# Side-chain chemistry at a minibinder–thioredoxin interface

A tryptophan on a surface loop is the most distinctive residue of this site on bacterial thioredoxin. Its broad indole ring offers a nonpolar face, while the neighboring loops present polar side chains and backbone groups. The binder is a 90-residue helical miniprotein. All structures and binding effects described here are computed predictions, not measurements.

Target sequence: MSHAIPKVTDAEFPGMVLGGGRPSVVDFWATWCAPCRQLDGILEEMARSYEGKISFYKVDVNESAGTASRYAVRSIPTLLFFDGGEVVDQAVGAISREDIEEKLRQLAAGG

Starting binder sequence: DDHDADEIIDRLERLFDRLFRERGLDPPEEEQFRELFRDFRDAVHRKGAKKSEIREQLRNIAEFARFQLGDANEEVERLVDELYRRLFDD

Modelled complex:
Amino acid sequence: MSHAIPKVTDAEFPGMVLGGGRPSVVDFWATWCAPCRQLDGILEEMARSYEGKISFYKVDVNESAGTASRYAVRSIPTLLFFDGGEVVDQAVGAISREDIEEKLRQLAAGG
Amino acid sequence: DDHDADEIIDRLERLFDRLFRERGLDPPEEEQFRELFRDFRDAVHRKGAKKSEIREQLRNIAEFARFQLGDANEEVERLVDELYRRLFDD
């Protein structure tokens, strides 16, 4: 019932994100990233709106550097959109609510 | 002492400038870097700032560096350790 987005470690990422069976969105963040905090509220709202359709996860780039490195995340905030275990879209930097909404509609439609 | 800390902070920022120039940091990442150092300097110099606040700001700089440069940059870690000693062992 919580709209809080679960944090996923390097060890958990393959099973939860790649093996989950649903499209997912991964938020790459860090405590030092002020824009990441602005994104939090938007993502929590979207996670609630897409419950059961899209899974949402957060990856702390300092705690889970392996995953950040694997996907070449060099700047945060970064959102990676996964479908079928593959990255199908991304949003980097100053990400607007409208950009997120459109990308989520595409992801939910099987894009 | 503010003056001692400023010297080491300046050395750390110059080191980051050199290392990030070699990597070709993009404008958003450079802005994050400058903001982190500005916030750290502000915390060090603000009257009534708590040691825990200053420690948090230094941790933010160290974590930013580890993300951007990767773990194991010995020169950065040594300067961060020197700053910790100057700020919290004094």

In the starting model, binder L36 on helix 2 and N60, F64 and F67 on helix 3 lie against target W32. Binder E29 and Q32 hydrogen-bond to target S75 and the I76 backbone, respectively, and binder E63 engages target T31 and N62. All mutations are in the binder, and each design is built on and compared with the best design so far.

## Helices 2 and 3 around target W32

The binder bearing L36→Y and N60→S is predicted to underperform the starting design. Both original side chains rest against target W32, and the variant cannot be placed reliably on the target. Tyrosine may crowd the indole, or serine may be too short to reach it well.

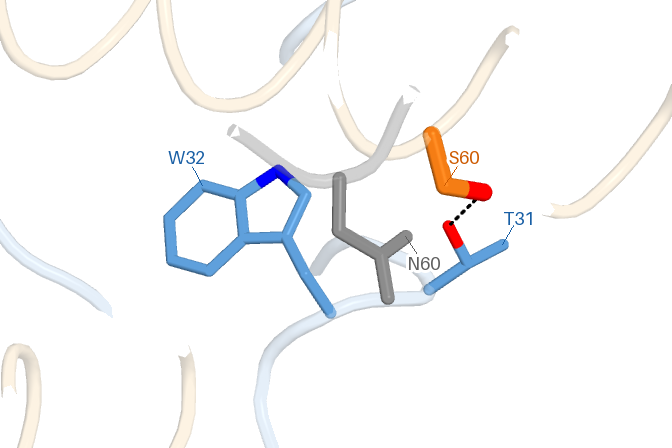
N60→S near target T31 and W32, with the old side chain in gray, the new one in orange and target residues in blue. Only one of the repeated predictions is pictured each time, with dashes for its possible hydrogen bonds; the text counts only contacts that most of the models share.

The N60→Y, E63→Y variant is expected to bind the target worse. Binder N60 touches target W32, while E63 hydrogen-bonds to target T31 and, through the backbone, to N62. No dependable binding geometry emerges for the tyrosines, whose rings may be too bulky for this polar edge.

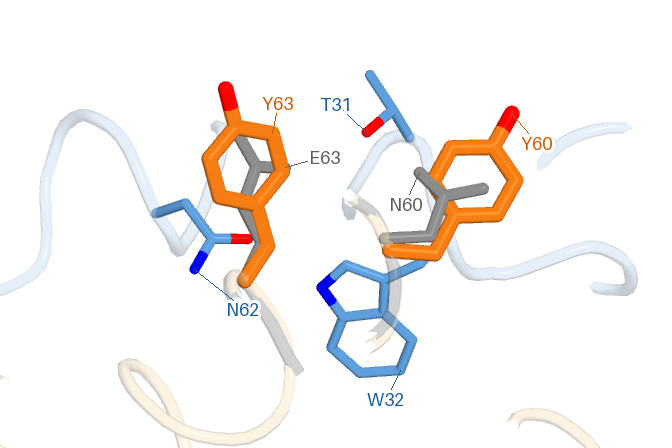
E63→Y and N60→Y beside target T31, W32 and N62.

After L36→E and F64→M, the binder is predicted to bind more loosely. Both original residues give target W32 a nonpolar neighbor. Glutamate brings a charge to that surface and methionine replaces a flat ring with a flexible chain. Either could contribute, but the variant's placement is too uncertain to tell.

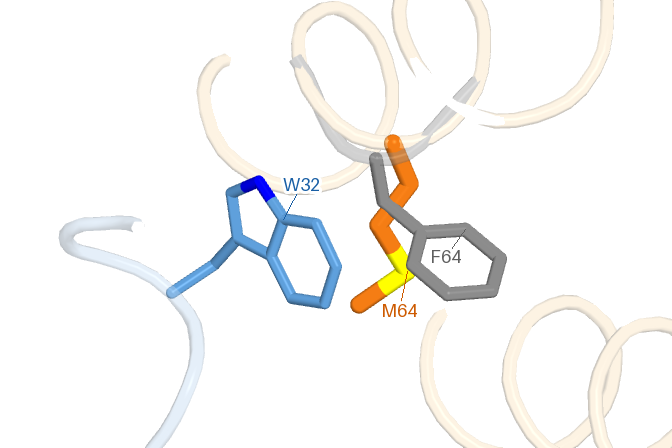
F64→M next to target W32.

## The connecting loop and helix 3 along target T31 and N62

Introducing D26→P and E63→Q favors binding in the prediction. Binder Q63 keeps the backbone hydrogen bond and contact with target N62, although it gives up the bond to T31. Loop position 26 has no consistent target contact before or after, so the contacts do not explain the gain. Proline may stiffen the loop, or removing negative charge may help. Both mutations carry forward into the best design so far.

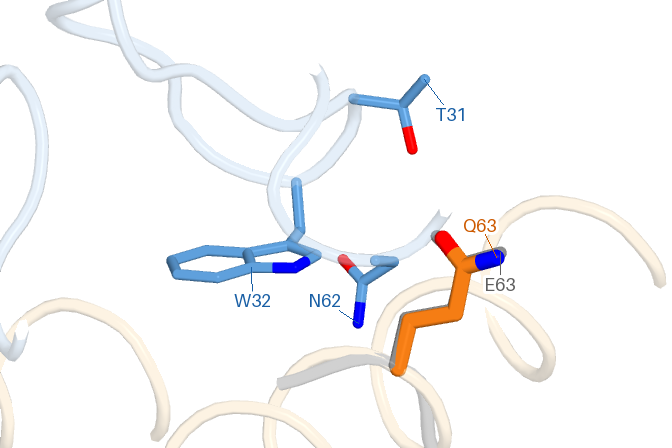
E63→Q with target T31, W32 and N62.

For N60→D with F64→V, the computed result is that binding deteriorates sharply. In the best design so far, binder N60 hydrogen-bonds to target T31 and joins F64 against W32. Aspartate lacks the amide's hydrogen-bond donor, and valine covers much less surface than phenylalanine. Both are plausible costs, though the variant has no trustworthy bound arrangement.

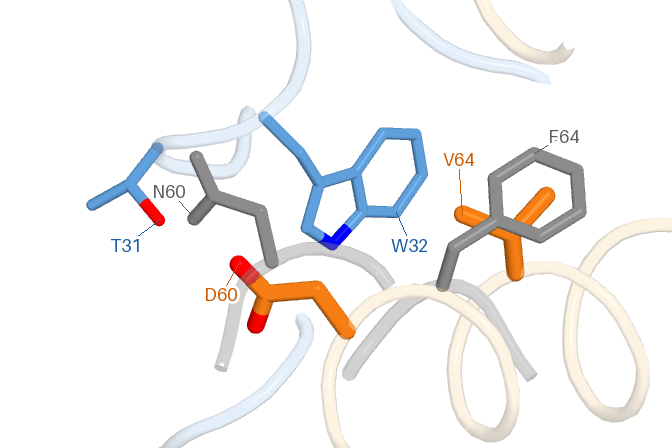
N60→D and F64→V facing target T31 and W32.

With mutations R23→S and E56→Y, predicted binding is weakened. Binder R23 on helix 1 sits near the like-charged target R74, and E56 only grazes target T31. Removing that repulsion might seem helpful, yet the model no longer settles on a binding position. These peripheral contacts do not account for the loss.

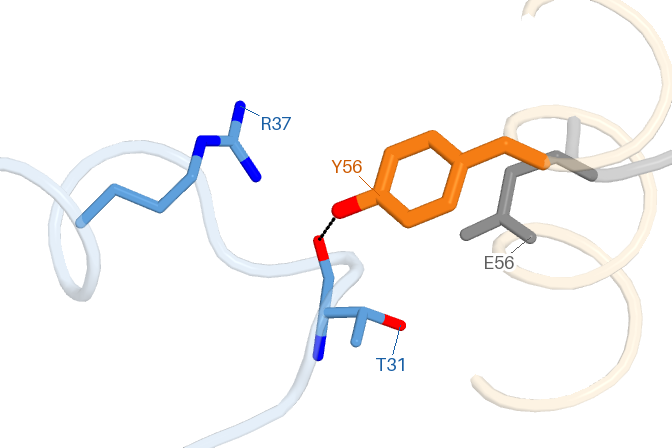
E56→Y near target T31 and R37.

The binder bearing Q63→K and Q68→V is predicted to perform like the best design so far. Binder K63 meets target N62 just as glutamine does, consistent with a backbone bond that can accommodate different side chains. V68 loses the faint contacts of Q68 with target W32 and R74, while binder Q32 gains contact with W32. Neither mutation is retained.

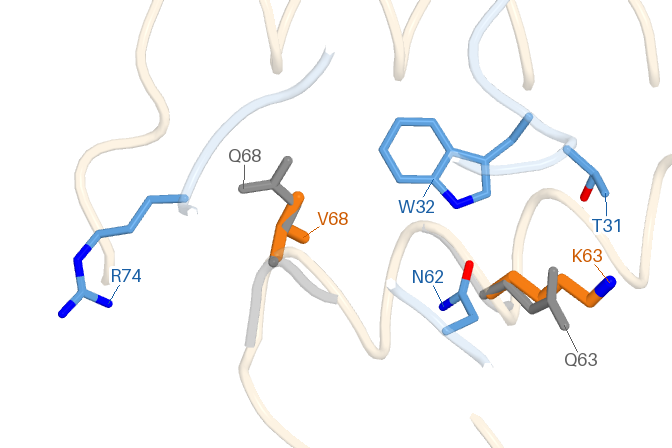
Q63→K and Q68→V among target T31, W32, N62 and R74.

The E56→D, N60→F variant is expected to bind far worse, and its position on the target is unresolved. Binder E56 makes only a marginal contact with target T31, so position 60 is the likelier cause. Phenylalanine cannot reproduce the hydrogen bond from N60 to T31 and may fit poorly beside target W32.

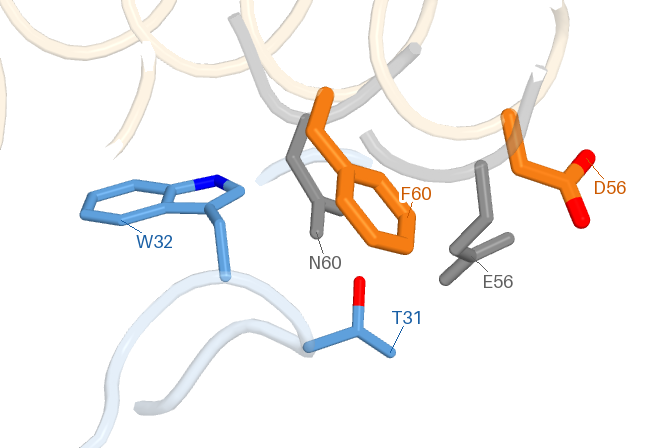
N60→F and E56→D alongside target T31 and W32.

After N60→S and F64→W, the binder is predicted to bind more weakly. Binder S60 loses the hydrogen bond to target T31 and just brushes W32, which suggests that serine is too short. Binder W64 still lies against target W32, but the larger ring does not offset the loss and may carry a cost of its own.

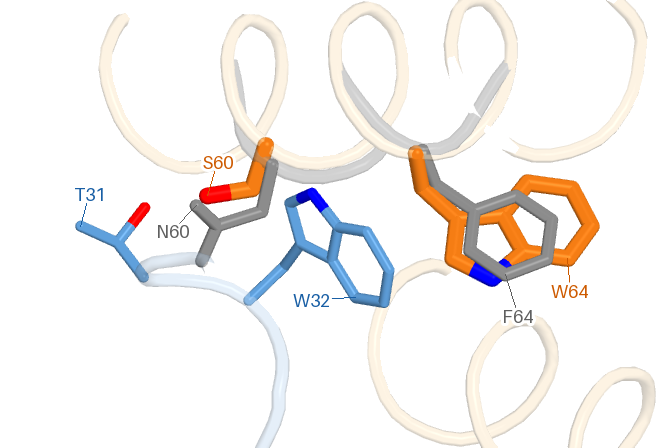
N60→S and F64→W at target T31 and W32.

## Helices 2 and 3 between target W32 and the V73–P77 loop

Combining R66→Q with F67→Y strongly disfavors modeled binding. Binder R66 scarcely reaches target N62, whereas F67 nestles among target W32, V61, V73, R74 and I76. Tyrosine adds a hydroxyl that may find neither room nor a partner in this largely nonpolar recess. That remains an inference, since no reliable complex is obtained.

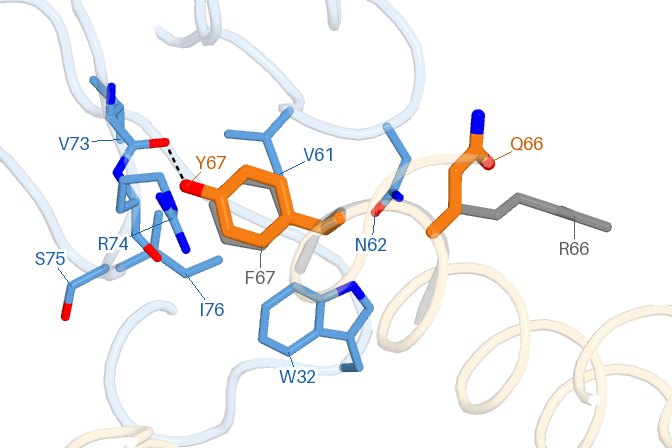
F67→Y and R66→Q with target W32, V61, N62 and V73 through I76.

For E29→L with F67→P, the prediction is a steep decline in binding. Leucine cannot keep the hydrogen bond from binder E29 to target S75. Proline removes the ring that fills the recess and, lacking a backbone NH, probably distorts helix 3. The variant finds no well-defined seat on the target.

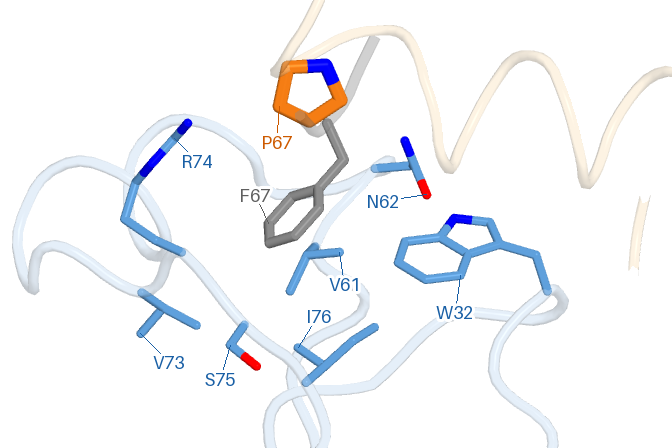
F67→P overlaid on the earlier design's pose, with target W32, V61, N62 and V73 through I76.

With mutations P28→D, Q63→K and F64→H, computed binding is greatly weakened and the bound geometry is uncertain. Binder P28 makes no lasting target contact, and K63 appears earlier without apparent harm. Suspicion therefore falls on the smaller, more polar histidine beside target W32, although losing proline could also alter the start of helix 2.

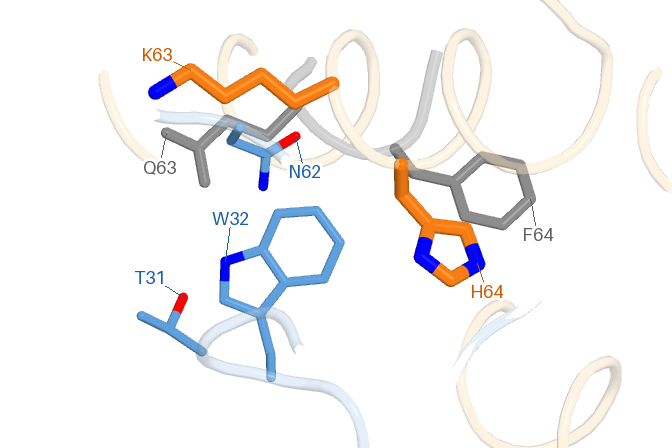
Q63→K and F64→H near target T31, W32 and N62.

The binder bearing E29→H, Q63→Y and F67→I is predicted to fall far below the best design so far. The mutations replace the binder residues that meet target S75, N62 and the nonpolar recess, and no convincing complex results. Isoleucine is hydrophobic, but its branched shape may not fill the space of a flat ring.

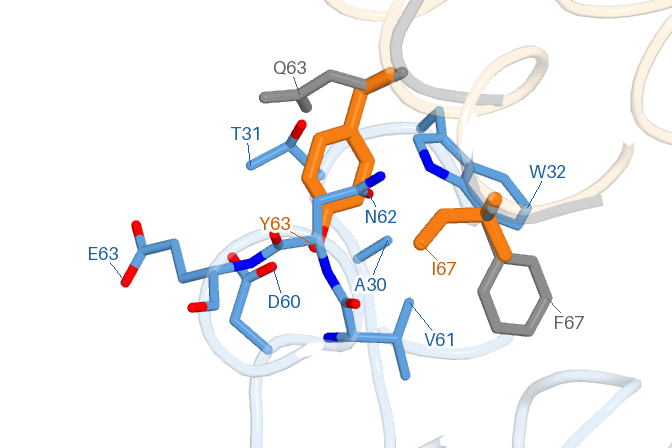
F67→I and Q63→Y overlaid on the earlier design's pose, with target A30 through W32 and D60 through E63.

The E29→M, N60→H, Q63→K variant is expected to bind far better. Binder M29 trades the hydrogen bond to target S75 for contact across W32, S75 and I76. Binder H60 stays against target W32 without bonding to T31, and K63 preserves the interactions with N62. Elsewhere, binder P26 meets target R74, binder Q32 meets target P35, and binder Q68 hydrogen-bonds to the R74 backbone.

Methionine's flexible, nonpolar reach plausibly seats the binder more closely, but no design isolates its effect. All three mutations carry forward into the best design so far.

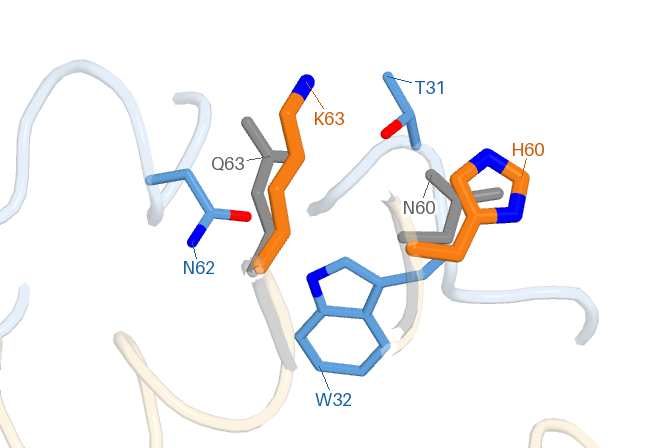
Q63→K and N60→H opposite target T31, W32 and N62.

## The rim of the T31–W32 loop

After L36→A, K63→G and R66→T, the binder is expected to bind far more loosely, with no clear placement on the target. Alanine shortens the side chain that meets target W32, and glycine removes the one beside target N62. Binder R66 only skims N62, but glycine and threonine both suit helices poorly and may destabilize helix 3.

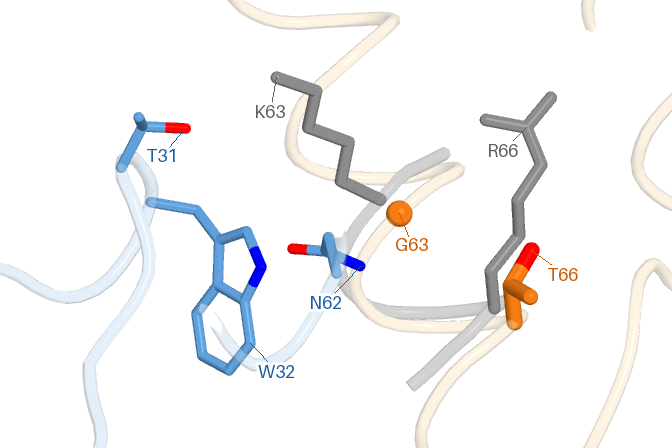
K63→G and R66→T overlaid on the earlier design's pose, with target T31, W32 and N62.

Pairing E35→Q with F64→H heavily disfavors predicted binding. Binder E35 has no persistent target contact, whereas F64 lies against target W32. The variant's geometry is again in doubt, but the recurrence of H64 suggests that a polar ring is a poor substitute here.

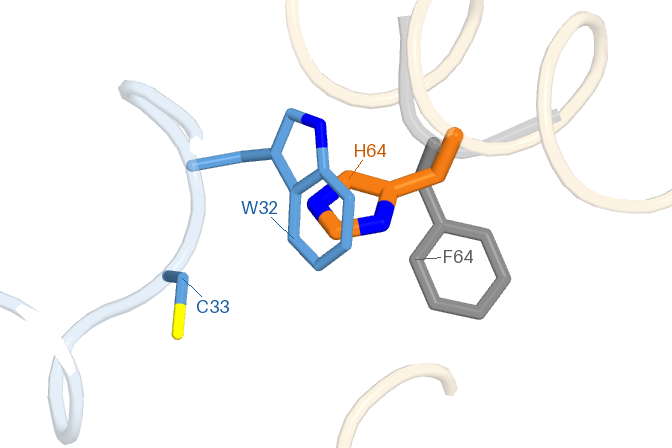
F64→H overlaid on the earlier design's pose, with target W32 and C33.

For L25→V with H60→Q, modeled binding improves. Binder H60 simply rests against target W32, whereas Q60 touches both T31 and W32 and hydrogen-bonds to T31 and the W32 backbone. Its flexible amide appears well matched to this polar edge. Binder V25 loses a slight contact with target R74, so glutamine is the likelier source of the gain. Both mutations enter the best design so far.

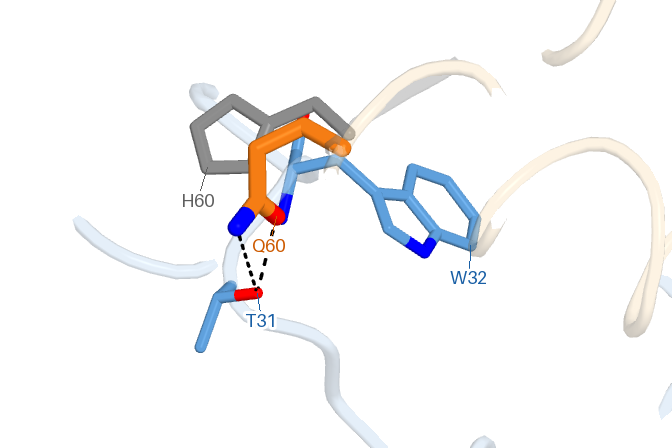
H60→Q beside target T31 and W32.

With mutations S52→D, Q60→H and F64→H, expected binding is much weaker. Binder position 52 stays clear of the target. Both histidines touch target W32, but the hydrogen bonds of Q60 disappear. Binder L36 also loses W32, Q68 loses its bond to the target R74 backbone, and binder R23 comes near the like-charged R74. Because H60 is tolerated earlier, H64 may be contributing to this wider disruption.

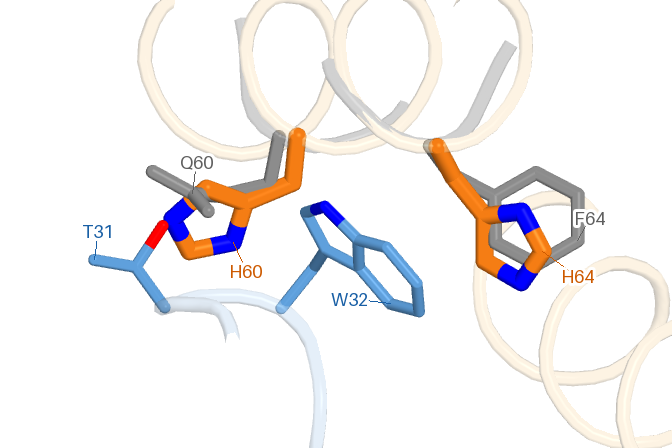
Q60→H and F64→H against target T31 and W32.

## The assembled interface

The best design overall carries L25→V, D26→P, E29→M, N60→Q and E63→K. It is predicted to bind far better than the starting design, and its interface is modeled with confidence.

Final binder sequence: DDHDADEIIDRLERLFDRLFRERGVPPPMEEQFRELFRDFRDAVHRKGAKKSEIREQLRQIAKFARFQLGDANEEVERLVDELYRRLFDD

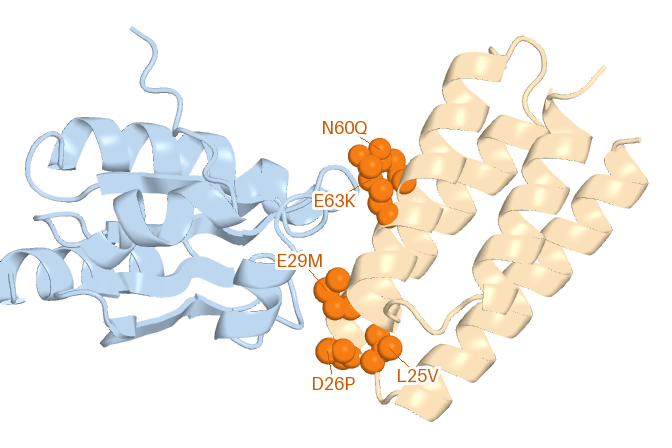
The final complex, with the target in pale blue, the binder in pale orange and side chains that differ from the start as orange spheres.

The predictions favor surrounding target W32 with nonpolar side chains: flexible methionine at binder position 29, leucine at 36 and phenylalanines at 64 and 67. F67 also reaches target V61, V73 and R74. Every design that replaces L36, F64 or F67 is predicted to fare worse, although each includes other mutations.

Around that core, the models favor neutral amides. Binder Q60 hydrogen-bonds to target T31 and the W32 backbone, while binder Q32 and Q68 bond to the backbones of target I76 and R74. Histidine is tolerated at 60, and position 63 accepts glutamine or lysine against target N62.

The predictions argue against serine, aspartate, phenylalanine or tyrosine at 60, tyrosine or glycine at 63, and shrinking or adding polarity to the side chains at 36, 64 and 67. Extra bulk at those positions shows no benefit either. Overall, they favor a closely fitted nonpolar cover for the tryptophan, bordered by hydrogen bonds to the target's loops.